User: The target is archaeal ribonuclease P protein component 4.

Target sequence: MKTDPKLHALILERIGRLMGLAEENQRKNPSRAKRYVALAGRMSTRYRVRMPERFKKRICKVCSRYWIPGYNVTVRLNRRNRTVEYRCECGALRRFGYTEKKK

Starting nanobody, numbered sequentially: DVQLVESGGGLVQPGGSLRLSCAASGDTFNIHEMGWYRQAPGKQRELVATINIYGRINYADSVKGRFTISRDNAKNTVYLQMNSLRPEDTAVYYCNAMELLEDGGAYAYWGQGTLVTVSS

The predicted pose of the binder on its target:
């Protein structure tokens, strides 16, 4: 059931490369960036290698854009909810926690 | 960590102007956005203006056309030019910086605040 450890590492490395290509292309060629995200997702499913959380958190769950904060996703503090809110161009919303740094 | 130092507050008559400054120091590499919030007595702290690393600016509706935010990247300093000041602008103004983390979270940094009083 589990993927061979050497193959698992190779697939993770390839997924990372595909996510890097998505980032590089998102501004000039959004269609190509979307294809790289889709390819990474298919490799994850085919080889049963879980997508790392750091990459999942960079992809809109609705439209599959690779998020570039301030460019195609608006990032705002919501002090009432104690969250940082990412709002994608497509309208999707995702929240993470934030820490206030006191002096 | 990041330290923020505000200056420029004071007492001004209605219709007057003030310019606030906020200098950021320390490990500023990952600061994504800087801006100004204000808090009047008995009220919640509210957004006034922000500017991100790409120069995208956001203003609260109550200050549009009167306030201008700008950034000097060489000095890691953000400014708030406040014109046509009104008594309702009276508040403590806080500089804010948002550092984005790789995991999607953030650190929010705040200055100590500078008092702006608009009164006859």
């Amino acid at each position: 059931m589990k993927t061979d450890p050497k193959l698992h590492a190779l697939i993770l490395e390839r997924i990372g490369r595909l996510m890097g290509l998505a980032e590089e292309n998102q501004r000039k060629n959004p269609s190509r960036a979307k294809r790289y995200v889709a390819l990474a997702g298919r490799m994850s499913t085919r080889y049963r290698v879980r997508m790392p959380e750091r990459f999942k958190k960079r992809i809109c769950k609705v439209c599959s854009r690779y998020w570039i904060p301030g460019y195609n996703v608006t990032v705002r503090l919501n002090r009432r909810n104690r969250t940082v809110e990412y709002r994608c161009e497509c309208g999707a919303l995702r929240r993470f926690g934030y820490t206030e740094k006191k002096k | 960590d990041v330290q923020l130092v505000e200056s420029g507050g004071g007492l001004v008559q209605p219709g007057g102007s003030l310019r606030l400054s906020c200098a950021a120091s320390g490990d500023t590499f990952n600061i994504h956005e800087m801006g100004w919030y204000r808090q009047a007595p008995g009220k919640q702290r509210e957004l006034v203006a922000t500017i991100n690393i790409y120069g995208r600016i956001n203003y609260a509706d109550s200050v549009k056309g009167r306030f201008t935010i700008s950034r000097d990247n060489a000095k890691n300093t953000v400014y708030l030019q406040m014109n046509s000041l009104r008594p309702e602008d009276t508040a403590v103004y806080y500089c804010n910086a948002m550092e984005l983390l790789e995991d999607g979270g953030a650190y929010a940094y705040w200055g100590q605040g500078t008092l702006v009083t608009v009164s006859s």

Expert: Every structure and outcome discussed here comes from computation, with designs ranked by predicted interface scores instead of measured affinities.

User: The first step combines N58K, L100E and D103V in the binder. Asn58 grazes the target's Arg76, Leu100 rests on its Pro69 and Val75, and Asp103 makes a backbone hydrogen bond to its Lys57. What happens?

Expert: The variant scores far below the starting design, which remains the running best. No reliable binding pose emerges. Placing a charge beside nonpolar Pro69 and Val75 may be costly, but the three mutations cannot be separated.

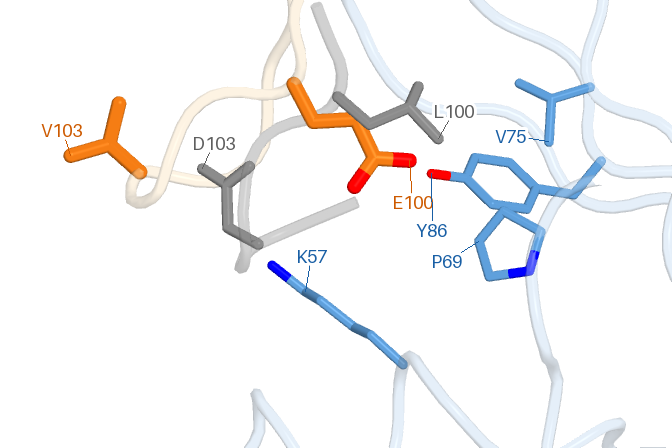
L100E and D103V are laid onto the earlier pose near target Lys57, Pro69, Val75 and Tyr86, with old side chains gray, new ones orange and target residues blue. Throughout, dashed lines are the polar contacts of just the one model drawn; only those that persist from model to model count as bonds in the text.

User: What about Y107L? In CDR3, Tyr107 lies against the target's Thr99 and Lys101.

Expert: It is predicted to be harmful. Leucine touches the same residues, so the contacts alone don't explain the drop. A flat ring may cover the lysine's long side chain better.

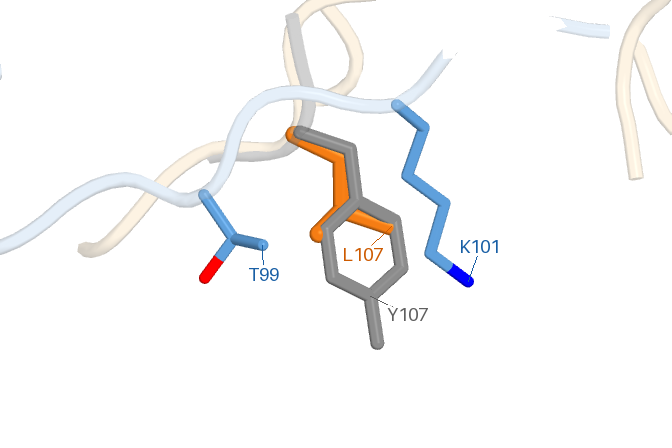
Y107L is shown with target Thr99 and Lys101.

User: Next come N58S, Y107R and Y109K. Asn58 brushes the target's Arg76, Tyr107 meets its Thr99 and Lys101, and Tyr109 also leans on Lys101.

Expert: Together they are predicted to destabilize the complex greatly, and the binder has no dependable placement. Two new positive charges near the target's Lys101 plausibly cause repulsion, though no single mutation can be blamed.

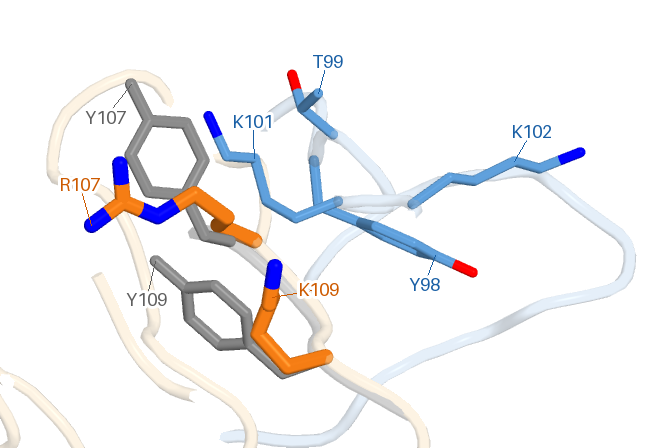
Y107R and Y109K are laid onto the earlier pose beside target Tyr98, Thr99, Lys101 and Lys102.

User: How does E33L fare? Glu33, in CDR1, forms a salt bridge with the target's Arg76.

Expert: It is expected to enhance affinity and becomes the running best. The bridge disappears, leucine lightly touches the target's Val75, and the binder's Arg45 now packs against the target's Arg79. Exposed salt bridges often contribute little because water competes for both charges, so a nonpolar side chain may suit this spot better.

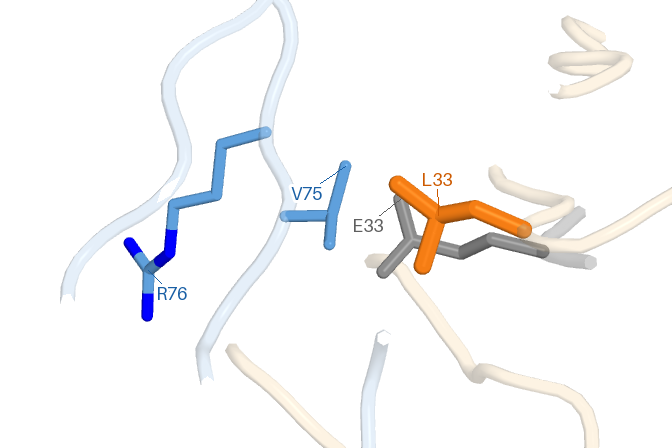
E33L is shown with target Val75 and Arg76.

User: With Leu33 in place, what does H32D do? His32, also in CDR1, sits against the target's Pro69.

Expert: This variant is inferior by the score. Aspartate finds no lasting partner. The binder's Tyr37 gains contacts with the target's Leu77, but its Asp1 loses a salt bridge to target Lys101, and its Tyr54 leaves target Gly70 and Tyr71. An unpaired charge seems a poor exchange for ring packing.

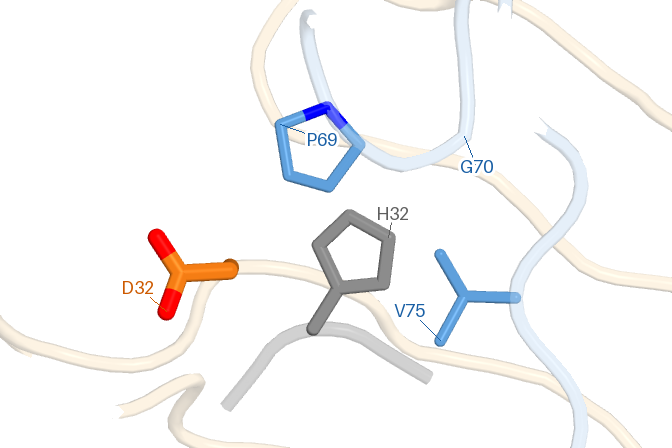
H32D is shown with target Pro69, Gly70 and Val75.

User: And M98L? Met98, in CDR3, contacts the target's Val75 and Leu77.

Expert: It scores above the running best and is carried forward alongside E33L. Leucine packs against the target's Val84 instead. The binder's Ala106 gains contact with target Tyr98, and its Trp110 hydrogen-bonds to target Glu100, although the loop gives up some other contacts. A branched, less flexible side chain may seat CDR3 better on this hydrophobic patch.

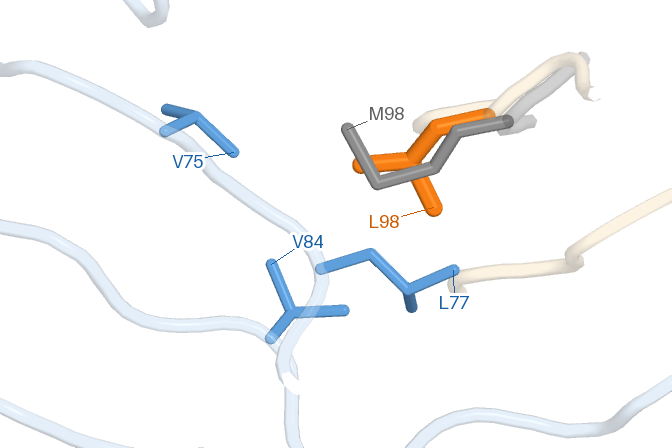
M98L is shown with target Val75, Leu77 and Val84.

User: The next step is A106F. Ala106, in CDR3, touches the target's Tyr98 and shares a backbone hydrogen bond with its Thr99.

Expert: The mutation is predicted to be very harmful, and no trustworthy pose is found. The loop may struggle to accommodate a large ring in this sequence context, but there are no contacts to confirm that.

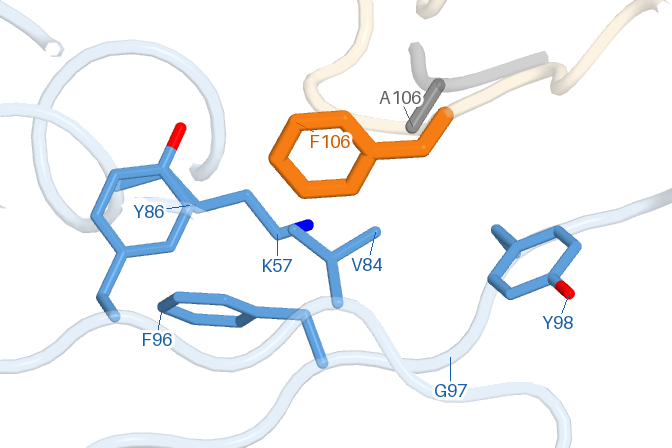
A106F is shown with target Lys57, Val84, Tyr86, Phe96, Gly97 and Tyr98.

User: What about H32D now that the binder carries Leu98? Here His32 only skims the target's Pro69.

Expert: It scores far below the running best. Aspartate also skims Pro69, again without a charge partner. The binder's Leu98 shifts from target Val84 to Leu77, and its Ala106 loses target Tyr98, suggesting that the cost spreads into CDR3.

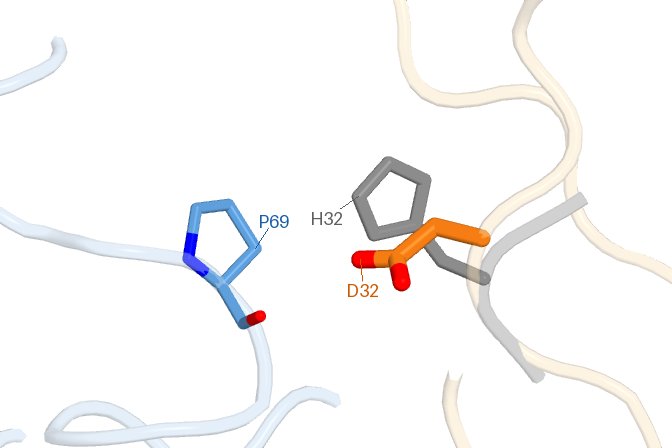
H32D is shown with target Pro69.

User: How does Y107R do alone? Tyr107 still rests on the target's Thr99 and Lys101.

Expert: It is expected to reduce affinity. Arginine keeps contact with Lys101 but loses Thr99, and it brings two positive charges close together. Repulsion is a likely contributor.

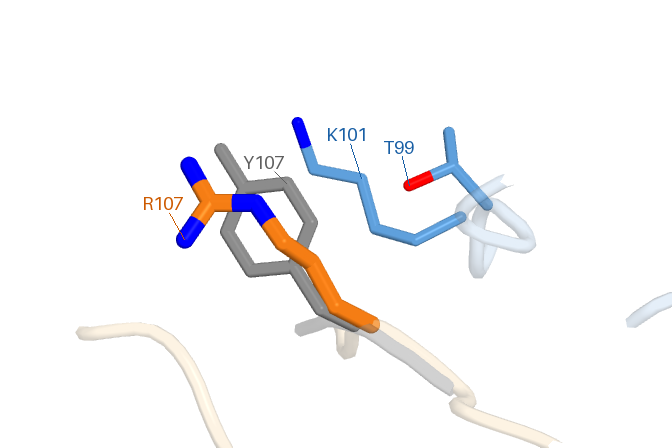
Y107R is shown with target Thr99 and Lys101.

User: Now take N58E, A106F and A108S together. Asn58 has no consistent contact. Ala106 touches the target's Tyr98 and pairs with its Thr99 backbone, while Ala108 touches target Leu77 and Tyr98 and pairs with the Thr99 and Lys101 backbone.

Expert: The combination is far inferior by the score. Glu58 forms a salt bridge with target Arg76, and Phe106 reaches target Lys57, Val84, Tyr86, Phe96 and Tyr98. Ser108 keeps the backbone bonds but trades target Leu77 for Glu100, and the binder's Arg56 loses its hydrogen bond to target Tyr71. Serine's hydroxyl may fit poorly here, though the cause is not isolated. Added contacts do not guarantee a better prediction.

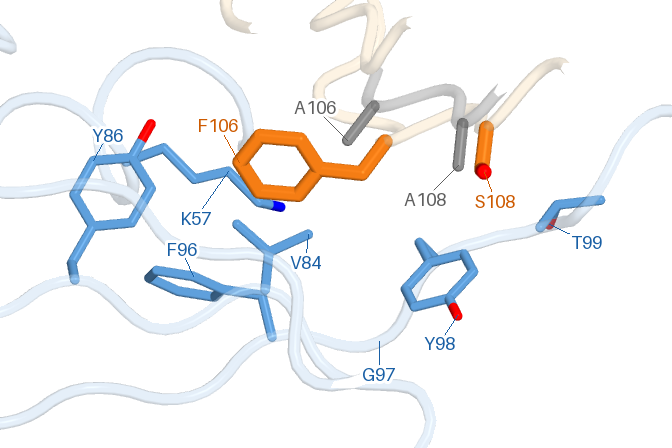
A106F and A108S are shown with target Lys57, Val84, Tyr86, Phe96, Gly97, Tyr98 and Thr99.

User: What does Y54I do in CDR2? Tyr54 hydrogen-bonds to the target's Arg27 and lies over its Gly70 and Tyr71.

Expert: It is predicted to destabilize the complex. Isoleucine retains only Gly70, and the binder's Asn52 and Arg56 lose their hydrogen bonds to the backbone of that target loop. Tyrosine's reach and hydroxyl probably help hold CDR2 in place.

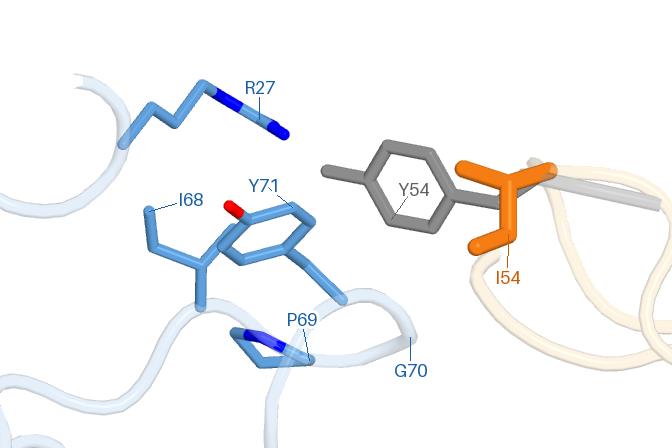
Y54I is shown with target Arg27, Ile68, Pro69, Gly70 and Tyr71.

User: And L33F? Leu33 makes only glancing contact with the target's Val75 and Arg76.

Expert: A large reduction in affinity is expected. Phenylalanine presses against target Gly70 and Val75, while the binder's Tyr54 loses its bond to target Arg27 and its Leu98 moves off target Val84. The site seems to welcome a moderate nonpolar side chain, whereas a ring may displace its neighbors.

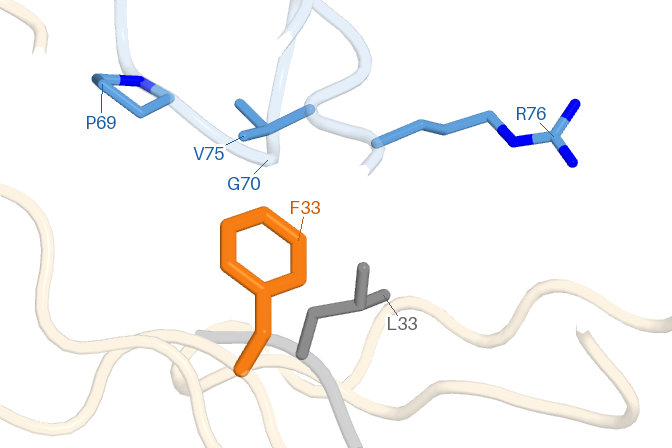
L33F is shown with target Pro69, Gly70, Val75 and Arg76.

User: Next is R56T. Arg56, in CDR2, lies along the target's Tyr71 and hydrogen-bonds to its backbone.

Expert: The variant scores below the running best. Threonine makes no stable contact, and the binder's Asn52 loses its bond to the target's Gly70 backbone. The shorter side chain probably cannot span the gap.

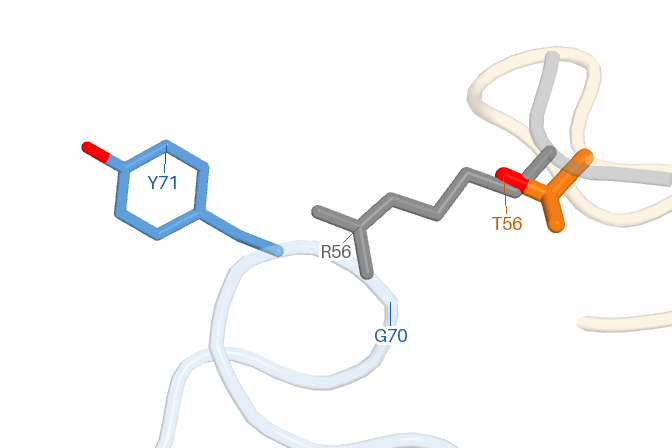
R56T is shown with target Gly70 and Tyr71.

User: How does Y107L fare with Leu33 and Leu98 present? Tyr107 covers the target's Thr99 and Lys101.

Expert: It is again predicted to be harmful. This time leucine touches only Lys101, and the binder also loses contacts with target Arg27 and Val84. Nonpolar character alone seems insufficient to replace the tyrosine.

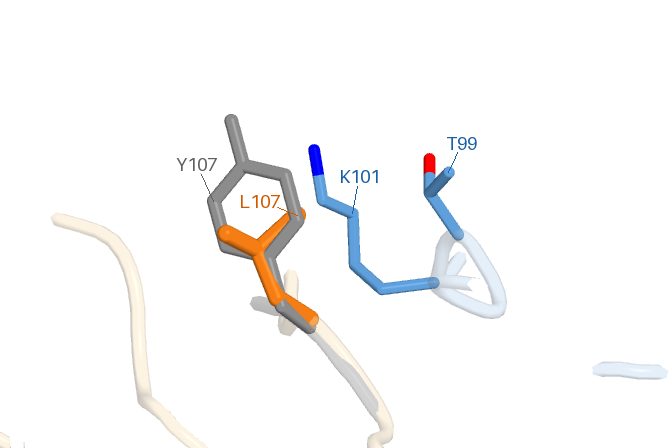
Y107L is shown with target Thr99 and Lys101.

User: What about H32D, A106F and Y107D together? His32 grazes the target's Pro69, Ala106 touches its Tyr98 and pairs with its Thr99 backbone, and Tyr107 rests on its Thr99 and Lys101.

Expert: The combination is superior by the score, and all three mutations join the running best. Asp32 now forms a salt bridge with target Arg58 and packs on Pro69. Phe106 keeps the backbone bond and nestles among target Lys57, Val84, Tyr86, Phe96 and Tyr98. Asp107 lies against target Lys101, where its charge may help, although no salt bridge appears.

H32D and A106F each score far lower alone on the same background, so the mutations appear to depend on one another. Y107D has no separate test, and the gain belongs to the set.

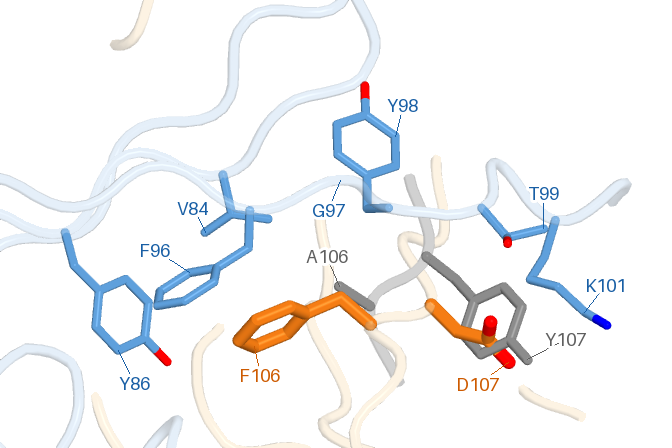
A106F and Y107D are shown with target Val84, Tyr86, Phe96, Gly97, Tyr98, Thr99 and Lys101.

User: From there, what does N52V do? Asn52, in CDR2, hydrogen-bonds to the target's Pro69 backbone and touches its Gly70.

Expert: It is predicted to destabilize the complex substantially. Valine contacts target Pro69, Gly70 and Val75, but its side chain cannot hydrogen-bond. The binder's Tyr37 also loses target Leu77. Extra packing apparently cannot make up for leaving a backbone carbonyl without its donor.

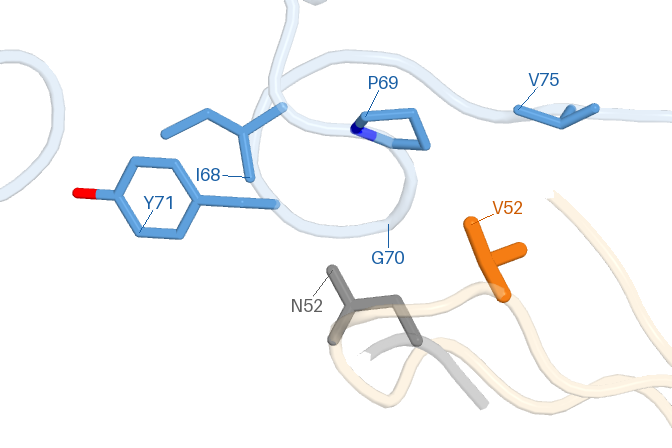
N52V is shown with target Ile68, Pro69, Gly70, Tyr71 and Val75.

User: And L98G? Leu98 now sits against the target's Leu77 and Val84.

Expert: It scores far below the running best, with no convincing pose. Removing the side chain probably leaves a cavity over the hydrophobic patch and loosens CDR3.

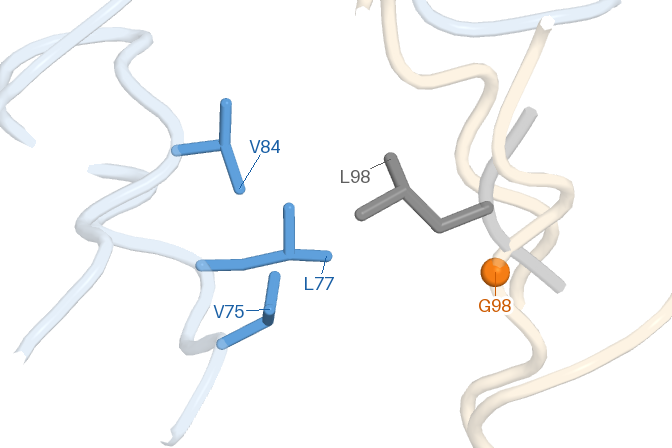
L98G is shown with target Val75, Leu77 and Val84.

User: How about D32L? Asp32 has a salt bridge with the target's Arg58 and packs against its Pro69.

Expert: It is expected to reduce affinity sharply. Leucine keeps Pro69 but loses the bridge, and the binder's Leu33, Tyr37 and Asn52 each lose a contact. The charge pair may steady the surrounding interface.

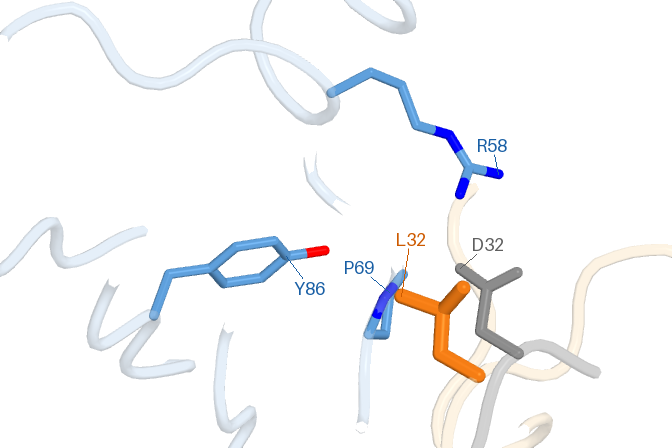
D32L is shown with target Arg58, Pro69 and Tyr86.

User: What does D32G do to that same aspartate, with its contacts to target Arg58 and Pro69?

Expert: It too is predicted to be very harmful. Glycine loses the bridge and hardly reaches Pro69, and the binder's Leu100 loses a backbone hydrogen bond to target Arg54. Both large and small neutral replacements score poorly, suggesting that the charge matters in this background.

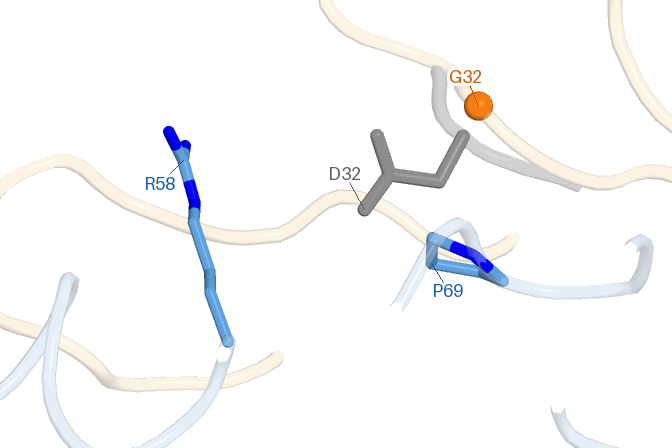
D32G is shown with target Arg58 and Pro69.

User: Which design is best overall?

Expert: The one carrying H32D, E33L, M98L, A106F and Y107D. It scores far above the start, and its interface is predicted with confidence.

Final sequence: DVQLVESGGGLVQPGGSLRLSCAASGDTFNIDLMGWYRQAPGKQRELVATINIYGRINYADSVKGRFTISRDNAKNTVYLQMNSLRPEDTAVYYCNALELLEDGGFDAYWGQGTLVTVSS

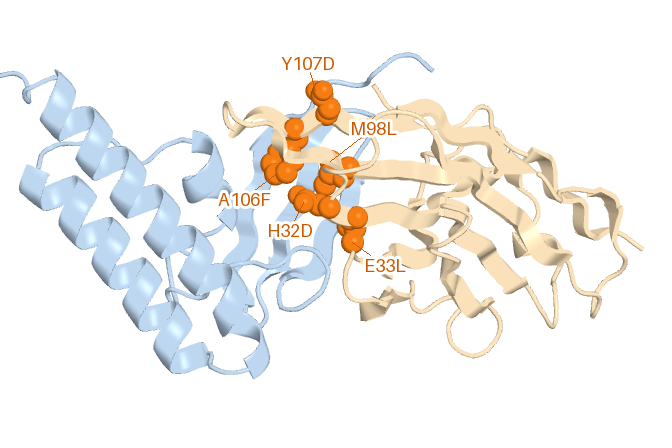
The whole final complex shows the target in pale blue, the binder in pale orange and the side chains that differ from the start as orange spheres.

User: What does this target want from a binder?

Expert: The predictions favor a CDR3 whose backbone, at binder positions 106 and 108, pairs with target Thr99 and Lys101. They favor leucine at binder position 98 against target Leu77 and Val84, and leucine at 33 beside target Val75.

Three binder residues are favored as a set: Asp32 opposite target Arg58, Phe106 among target Val84, Tyr86, Phe96 and Tyr98, and Asp107 beside target Lys101. Without that set, tyrosine is preferred to leucine or arginine at 107. Along the target loop from Ile68 to Tyr71, the predictions favor a hydrogen-bond donor at binder position 52, tyrosine at 54 and arginine's long reach at 56.

They disfavor added positive charge near target Lys101. In the binder, they also disfavor a bulky ring at 33, glycine at 98, introducing Asp32 or Phe106 alone, and removing Asp32's charge once it is paired.